# Minibinder mutations against ribosomal protein uS2

The target is small ribosomal subunit protein uS2 from Prochlorococcus marinus.

Target sequence: MAVVSLSEMMEAGAHFGHQTRRWNPKMSKYIYCARNGVHIIDLVKTALCMNNAYKWTRNAAKSGKRFLFVGTKKQASDVVAQEATRCGAAYVNQRWLGGMLTNWTTMKARIERLKDLERMESSGSIAMRPKKEAAVLRRELERLQKYLGGLKGMRRLPDVVVLVDQRRESNAVLEARKLDISLVSMLDTNCDPDLCEVPIPCNDDAVRSVQLILGRLADAINEGRKGSNAERKN

Starting binder sequence: SRHMIRRVARTIDRLIRRMEKKPGQEEIIIILMILKHSVSQEVPDWKSLIRIIIRRSGDRRLSRTLRRIHRILRRVIR

Co-folded model of the target and the binder:
Amino acid sequence: MAVVSLSEMMEAGAHFGHQTRRWNPKMSKYIYCARNGVHIIDLVKTALCMNNAYKWTRNAAKSGKRFLFVGTKKQASDVVAQEATRCGAAYVNQRWLGGMLTNWTTMKARIERLKDLERMESSGSIAMRPKKEAAVLRRELERLQKYLGGLKGMRRLPDVVVLVDQRRESNAVLEARKLDISLVSMLDTNCDPDLCEVPIPCNDDAVRSVQLILGRLADAINEGRKGSNAERKN
Amino acid sequence: SRHMIRRVARTIDRLIRRMEKKPGQEEIIIILMILKHSVSQEVPDWKSLIRIIIRRSGDRRLSRTLRRIHRILRRVIR
């Protein structure tokens, strides 16, 4: 169930890397060859890494660990929200705001403000205010929903961050590493595999590739949570 | 037989070289390269990869060779 097939990954475009000149030499062990100036990712190694990532993620979920999915790339943002929601994980799919992890006290306060504004809107309290004041409050609500909507259920720092594009999310990487938060990362050919605990070499630009990988990781989280609940003999 | 697997890999290389002489074959060439790697690593996905190439290519000569490769691999790996 956890294993992705080479044909699934090929159909999703997971094998297309970046231009050869943009590569990180540390990724050489995950590269099969180059073609027309673009690296082709070794999907056999991706399948092996995905087997390991599935087991690691399932075990982390069974232990009750909390997950945060991070992917702000426009073509992936909806998939990030969908797959995180499906497995009960938090997500960041718009812009990473500095201090989202390392300044957790401030971030908690902003999440509570978001919840307060949502309650004020649903109760009709905002509609009762002067027109200018209501407009300011609604603009603030819209902004907080956009950037923090995926964090509303996160009452504590996550134990695991699942990354779509390590290079794009460099601030999230730095914050997670500073706090010893485990990183499960899709790694395109320009990434640094030394910066994550659980590498998954694959194309991070193709929406079908992101969907395939995040979908399987969400399945692993769901399976691990069910395993925890089913510890009874039977 | 590792000798037969190596012969299949060389045959796939010849197919790649032939397709490189034709315009518009880049996607087929990449799938053939993935197939060659799958065969060399004895990963069972080679059957579905062959089917995809035949369906997408429409090239009768390529399809005939891939069907022959399929028959060889069924006897050697499975």
């Amino acid at each position: 169930m956890a294993v992705v097939s080479l044909s699934e990954m090929m159909e999703a475009g997971a094998h297309f890397g970046h231009q050869t000149r943009r590569w990180n030499p540390k990724m050489s062990k995950y590269i099969y060859c180059a073609r027309n100036g673009v690296h082709i990712i070794d999907l056999v190694k991706t399948a092996l890494c995905m087997n390991n990532a599935y087991k690691w993620t399932r075990n982390a979920a069974k232990s009750g660990k909390r997950f945060l999915f991070v992917g702000t790339k426009k073509q992936a943002s909806d998939v990030v929200a969908q797959e995180a929601t499906r497995c009960g994980a938090a997500y960041v799919n718009q812009r990473w705001l500095g201090g989202m992890l390392t300044n957790w006290t401030t971030m908690k306060a902003r999440i509570e403000r978001l919840k307060d504004l949502e309650r004020m809107e649903s109760s009709g309290s905002i509609a009762m205010r002067p027109k200018k004041e209501a407009a300011v409050l609604r603009r603030e609500l819209e902004r907080l929903q956009k950037y923090l909507g995926g964090l509303k259920g996160m009452r504590r720092l996550p134990d695991v961050v699942v990354l779509v594009d390590q290079r794009r999310e460099s601030n999230a990487v730095l914050e997670a590493r500073k706090l010893d938060i485990s990183l499960v990362s899709m790694l395109d050919t320009n990434c640094d595999p030394d910066l994550c605990e659980v590498p998954i070499p694959c194309n991070d630009d193709a929406v079908r590739s992101v969907q395939l990988i995040l979908g399987r990781l969400a399945d692993a989280i769901n399976e691990g949570r069910k395993g925890s609940n089913a510890e009874r003999k039977n | 037989s590792r000798h037969m697997i190596r012969r299949v890999a060389r045959t796939i290389d010849r197919l790649i070289r032939r397709m490189e002489k034709k315009p518009g074959q880049e996607e087929i060439i990449i799938i053939l390269m993935i197939l060659k790697h799958s065969v060399s690593q004895e990963v069972p996905d080679w059957k579905s990869l062959i089917r995809i190439i035949i369906r997408r290519s429409g090239d009768r000569r390529l399809s005939r060779t891939l069907r022959r490769i399929h028959r060889i691999l069924r006897r050697v790996i499975r």

All structures and binding outcomes here are computed predictions, not measurements.

## Step 1: glutamate 26 to tyrosine, serine 48 to arginine

On binder helix 2, Glu26 forms a salt bridge with target Arg35 and a hydrogen bond with target Asn36. Ser48, on helix 3, grazes target Ser7. With tyrosine and arginine in their places, the variant is predicted to bind worse than the parent sequence, here the starting design.

No reliable pose emerges. Losing the negative charge beside Arg35 is a plausible cause, but the two mutations cannot be judged separately.

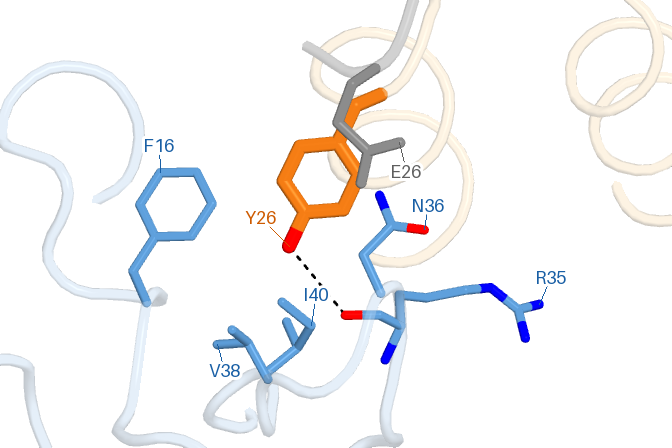
Glutamate 26 to tyrosine near target Arg35 and Asn36, with the old side chain gray, the new one orange and target residues blue. The close-ups each come from a single predicted structure, whose polar contacts are dashed; some don't hold up in repeat predictions, and the text doesn't count them.

## Step 2: leucine 49 to tyrosine

Binder Leu49, on helix 3, rests against target Ser7. The mutation to tyrosine compromises predicted affinity and is dropped.

The model cannot place this variant with confidence. A large, rigid ring may need more room than this position offers.

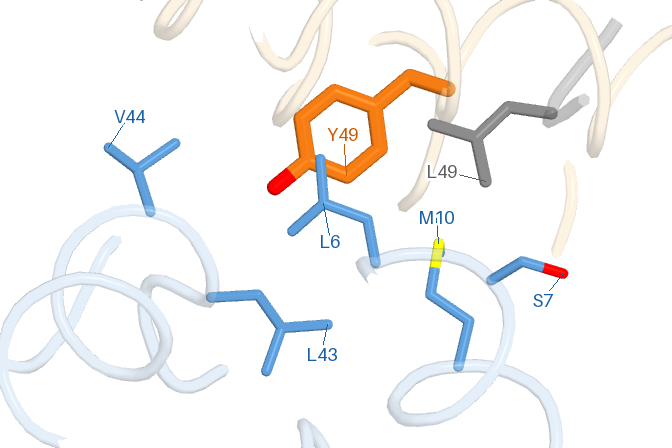
Leucine 49 to tyrosine, with target Leu6, Ser7 and Met10.

## Step 3: isoleucine 52 to methionine

Binder Ile52, on helix 3, lies against target Met10 and Glu11. With methionine here, predicted binding goes up, and the variant becomes the parent sequence.

Met52 contacts target Ser7 and Glu11, while binder Leu49 picks up target Leu6. A side chain that does not branch next to the backbone may let the helix settle more comfortably against the target.

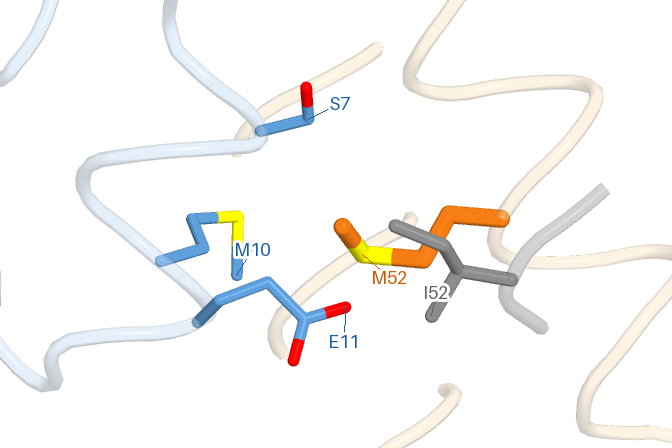
Isoleucine 52 to methionine, with target Ser7, Met10 and Glu11.

## Step 4: glutamine 41 to aspartate

Binder Gln41, on helix 2, leans on target Val44. The aspartate variant is predicted to be a far worse binder than the parent sequence and is set aside.

Its placement is uncertain. Aspartate is shorter and charged, so it probably covers the nonpolar valine poorly and pays more to shed its water.

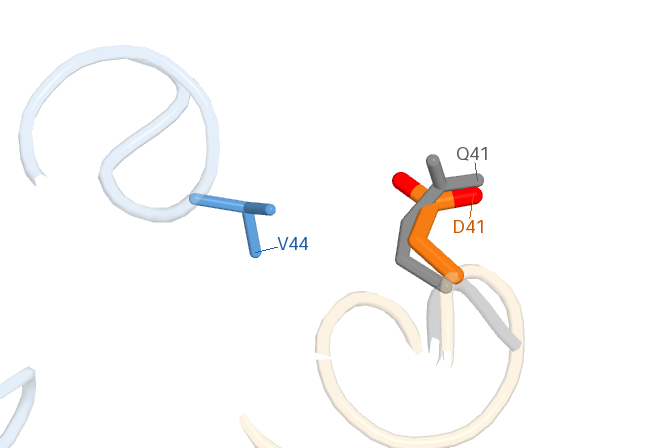
Glutamine 41 to aspartate beside target Val44, overlaid on the parent's pose.

## Step 5: isoleucine 29 to leucine

Binder Ile29, on helix 2, touches target Arg35. The mutation to leucine severely compromises computed affinity, so isoleucine stays.

There is no dependable pose to explain so large an effect. The two residues are isomers, which suggests that side-chain shape matters here, perhaps for the binder's own packing.

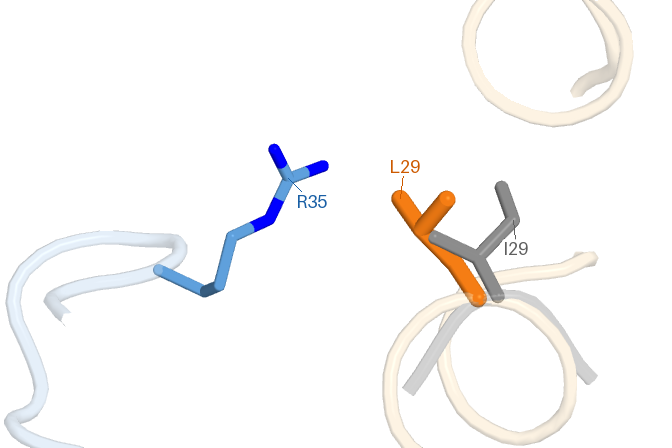
Isoleucine 29 to leucine, with target Arg35.

## Step 6: isoleucine 30 to lysine

Binder Ile30, on helix 2, sits against target Phe16. With lysine, predicted binding goes down sharply, and the parent sequence stands.

The modeled complex is unreliable. Lysine likely brings a charge to an aromatic surface better served by a hydrocarbon, and the target's nearby Arg35 could repel it.

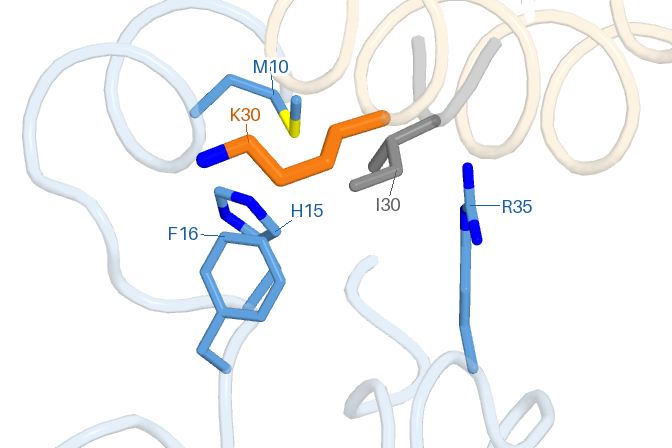
Isoleucine 30 to lysine, with target Phe16 and Arg35.

## Step 7: glutamate 26 to histidine, histidine 37 to leucine

Binder Glu26 engages target Arg35 and Asn36. Farther along helix 2, His37 contacts target Tyr32 and Val44 and hydrogen-bonds to target Asp42. With histidine at 26 and leucine at 37, the variant is expected to bind far worse than the parent sequence and is discarded.

No trustworthy pose results. Histidine lacks glutamate's negative charge, and a leucine side chain cannot hydrogen-bond, so either loss, or both, could be responsible.

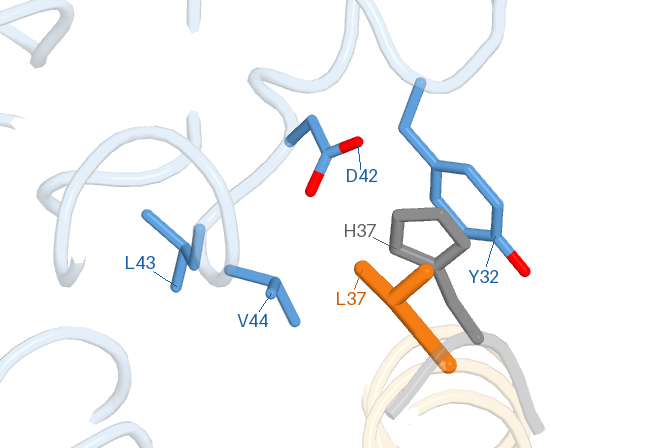
Histidine 37 to leucine, with target Tyr32, Asp42 and Val44.

## Step 8: serine 38 to alanine, tryptophan 46 to tyrosine

Binder Ser38, on helix 2, only brushes target Leu6 and Val44, and Trp46, on helix 3, makes no consistent target contact. The paired mutations to alanine and tyrosine greatly boost predicted affinity, and both carry forward.

Neither new residue gains contacts. Elsewhere, binder Ser48 now hydrogen-bonds to the backbone of target Ser7, binder Leu49 reaches target Met10, and binder Ile29 eases away from target Arg35. Alanine may stabilize its helix, or tyrosine may adjust the binder's internal packing; their contributions are not separated.

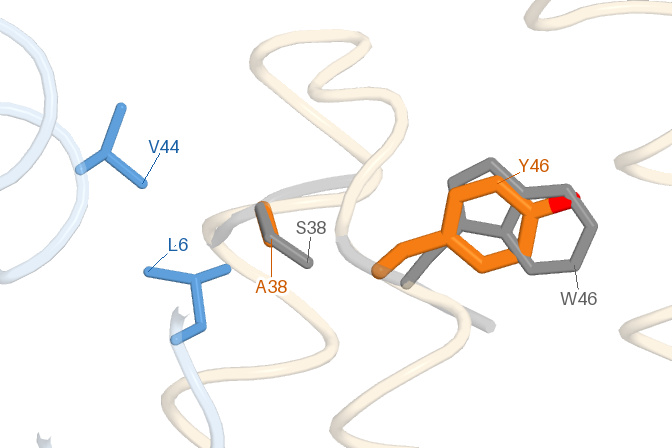
Serine 38 to alanine and tryptophan 46 to tyrosine, with target Leu6 and Val44.

## Step 9: isoleucine 30 to tryptophan

Binder Ile30 still rests on target Phe16. With tryptophan, modeled binding goes down, and isoleucine is retained.

Trp30 touches target Phe16, Arg35 and Ile40. However, binder Glu26 no longer lies against Arg35, and binder Ile34 trades target His15 for Tyr32. The ring seems to win its wider reach by unsettling its neighbors.

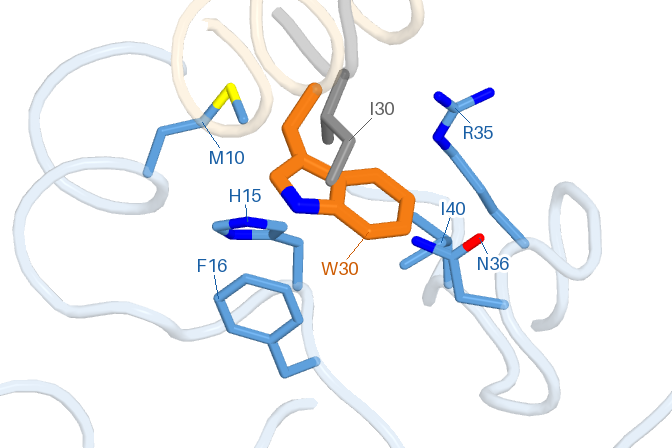
Isoleucine 30 to tryptophan, with target Phe16, Arg35 and Ile40.

## Step 10: leucine 49 to alanine, methionine 52 to leucine

Binder Leu49 contacts target Leu6 and Met10, while binder Met52 now spans target Ser7, Met10 and Glu11. With alanine at 49 and leucine at 52, the variant is a better predicted binder than the parent sequence and replaces it.

Leu52 keeps methionine's partners, whereas Ala49 only skims target Met10. Leucine may fill the same space with less flexibility to lose, or alanine may relieve crowding, but neither is tested alone.

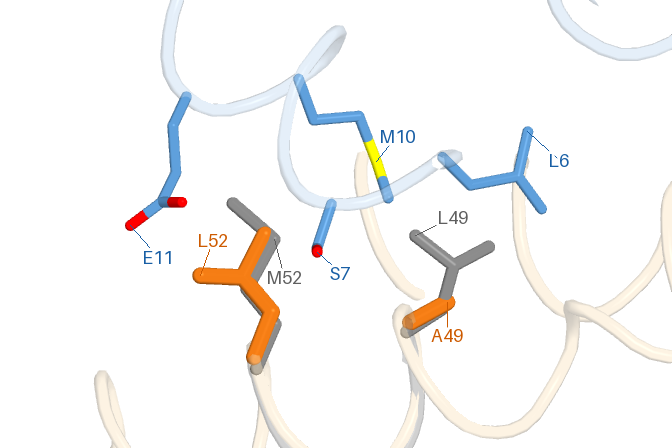
Leucine 49 to alanine and methionine 52 to leucine, with target Leu6, Ser7, Met10 and Glu11.

## Step 11: arginine 56 to lysine

Binder Arg56, on helix 3, forms a salt bridge with target Glu11. The mutation to lysine essentially spares predicted affinity, and the parent sequence keeps arginine.

Lys56 has no lasting contact with the target. The bridge therefore appears to contribute little, as is common for ion pairs exposed to water.

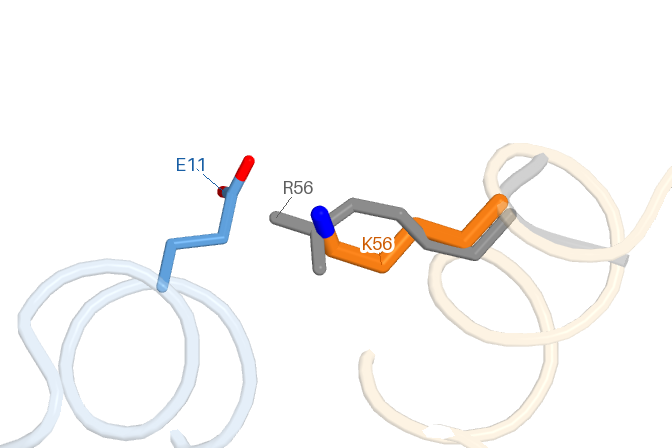
Arginine 56 to lysine, with target Glu11.

## Step 12: isoleucine 29 to tryptophan, aspartate 45 to tryptophan

Binder Ile29 now just grazes target Arg35. Asp45, on binder helix 3, sits against target Ser5 and Leu6 and hydrogen-bonds to the Leu6 backbone. With tryptophan at both positions, predicted binding goes down steeply, and neither is kept.

The model finds no convincing arrangement. Aspartate suits the exposed backbone amides at the start of a target helix, a role tryptophan probably cannot fill, though bulk at position 29 may also hurt.

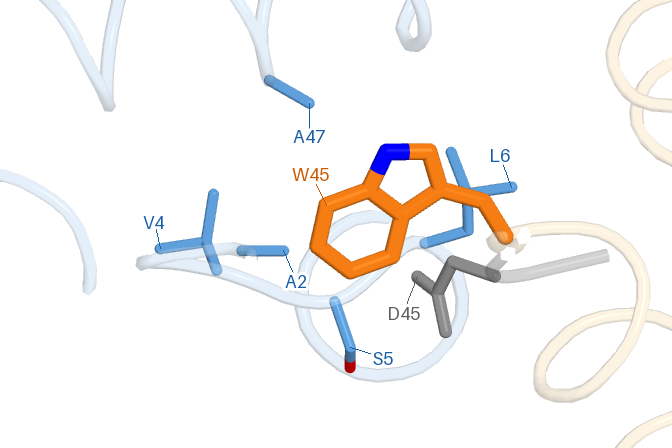
Aspartate 45 to tryptophan near target Ser5 and Leu6, overlaid on the parent's pose.

## Step 13: isoleucine 31 to tryptophan

Binder Ile31, on helix 2, contacts target Met10. The tryptophan variant is predicted to bind better than the parent sequence and takes its place.

Trp31 keeps that contact, binder Ile34 gains target Leu43, and binder Ala49 closes onto target Met10. Aromatic rings pair well with methionine's sulfur, and the broader side chain may also tighten the surrounding fit.

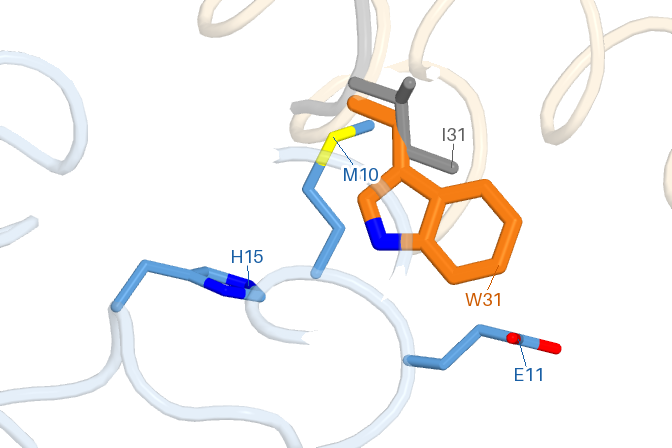
Isoleucine 31 to tryptophan, with target Met10, Glu11 and His15.

## Step 14: isoleucine 34 to tyrosine

Binder Ile34, on helix 2, nestles among target Met10, His15 and Leu43. The mutation to tyrosine heavily compromises predicted affinity and is dropped.

Tyr34 retains those partners, adds target Tyr32 and Ile40, and hydrogen-bonds to the backbone of target Ile41. These contacts do not explain the loss. The ring may strain a site sized for isoleucine, or burying its hydroxyl may cost more than the bond returns.

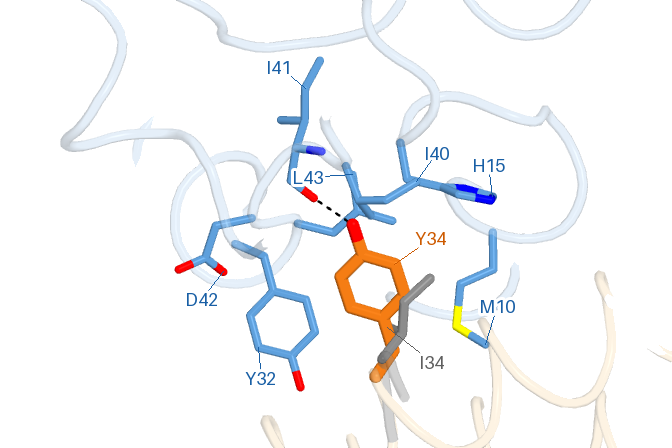
Isoleucine 34 to tyrosine, with target Met10, His15, Tyr32, Ile41 and Leu43.

## Step 15: alanine 38 to arginine, arginine 56 to valine

Binder Ala38 lightly touches target Leu6 and Val44, and binder Arg56 pairs with target Glu11. With arginine at 38 and valine at 56, computed binding falls a long way, leaving the parent sequence unchanged.

The pose is unresolved. Since the bridge seemed dispensable in step 11, a long, charged residue in the nonpolar space at 38 is the likelier cause, although valine could also weaken helix 3.

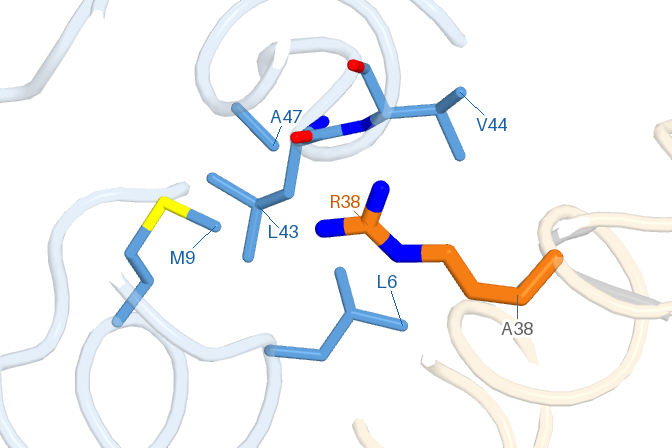
Alanine 38 to arginine near target Leu6 and Val44, overlaid on the parent's pose.

## Step 16: aspartate 45 to tyrosine, serine 48 to tyrosine

Binder Asp45 and Ser48 hydrogen-bond to the target backbone at Leu6 and Ser7, respectively. The double tyrosine variant is predicted to be a far worse binder than the parent sequence and is not kept.

Its contacts cannot be assigned reliably. Both bonds come from short polar residues close to the target, a geometry that large rings are unlikely to reproduce.

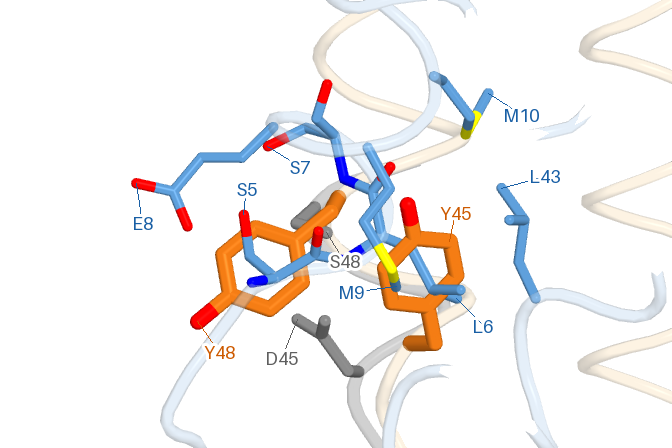
Aspartate 45 to tyrosine and serine 48 to tyrosine near target Ser5, Leu6 and Ser7, overlaid on the parent's pose.

## Step 17: tryptophan 31 to phenylalanine

Binder Trp31 lies against target Met10. The mutation to phenylalanine leaves predicted affinity about the same, and tryptophan stays.

Phe31 also rests on Met10, suggesting that a single aromatic ring supplies most of what this site needs.

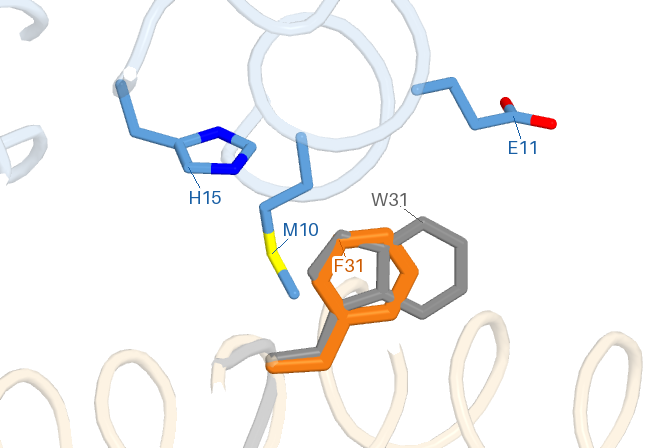
Tryptophan 31 to phenylalanine, with target Met10, Glu11 and His15.

## The resulting design and what the predictions favor

The best design is the step 13 variant, predicted to bind far better than the start, with a confidently modeled interface. It carries isoleucine 31 to tryptophan, serine 38 to alanine, tryptophan 46 to tyrosine, leucine 49 to alanine and isoleucine 52 to leucine.

Final binder sequence: SRHMIRRVARTIDRLIRRMEKKPGQEEIIIWLMILKHAVSQEVPDYKSAIRLIIRRSGDRRLSRTLRRIHRILRRVIR

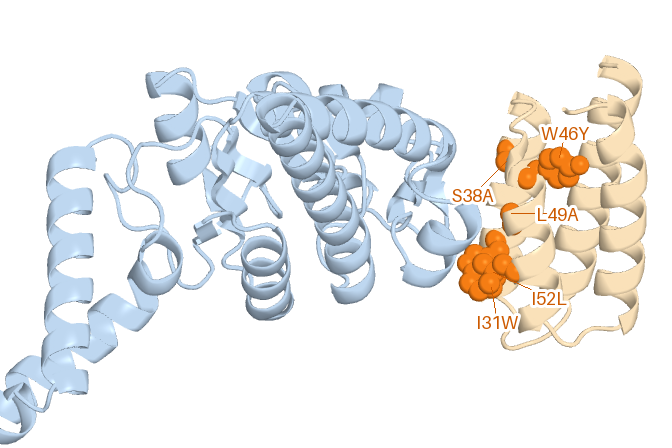
The final complex, with the target pale blue, the binder pale orange and side chains that differ from the start as orange spheres.

The predictions favor a closely fitted nonpolar center over target Met10, His15, Phe16 and Leu43. On the binder, that means an aromatic ring at 31, isoleucine at 30 and 34, and leucine at 52 together with alanine at 49. Alanine at 38 and tyrosine at 46 are favored as a pair, despite little direct contact.

Around this center, the favored designs keep their polar partners. Binder Glu20 and Glu26 meet target Arg35, binder His37 bonds to target Asp42, and the short binder residues Asp45 and Ser48 hold the target backbone at Leu6 and Ser7. Binder Met33 adds a backbone hydrogen bond to target Tyr32. None of these positions is mutated alone, so their individual importance is inferred. The salt bridge from binder position 56 appears optional.

The predictions disfavor lysine at binder position 30, aspartate at 41, large rings at 30, 34 or 49, and even leucine in place of isoleucine at 29. Extra contacts from a bigger side chain are no assurance of better predicted binding, and the only position tested where a new ring helps on its own is 31, against target Met10.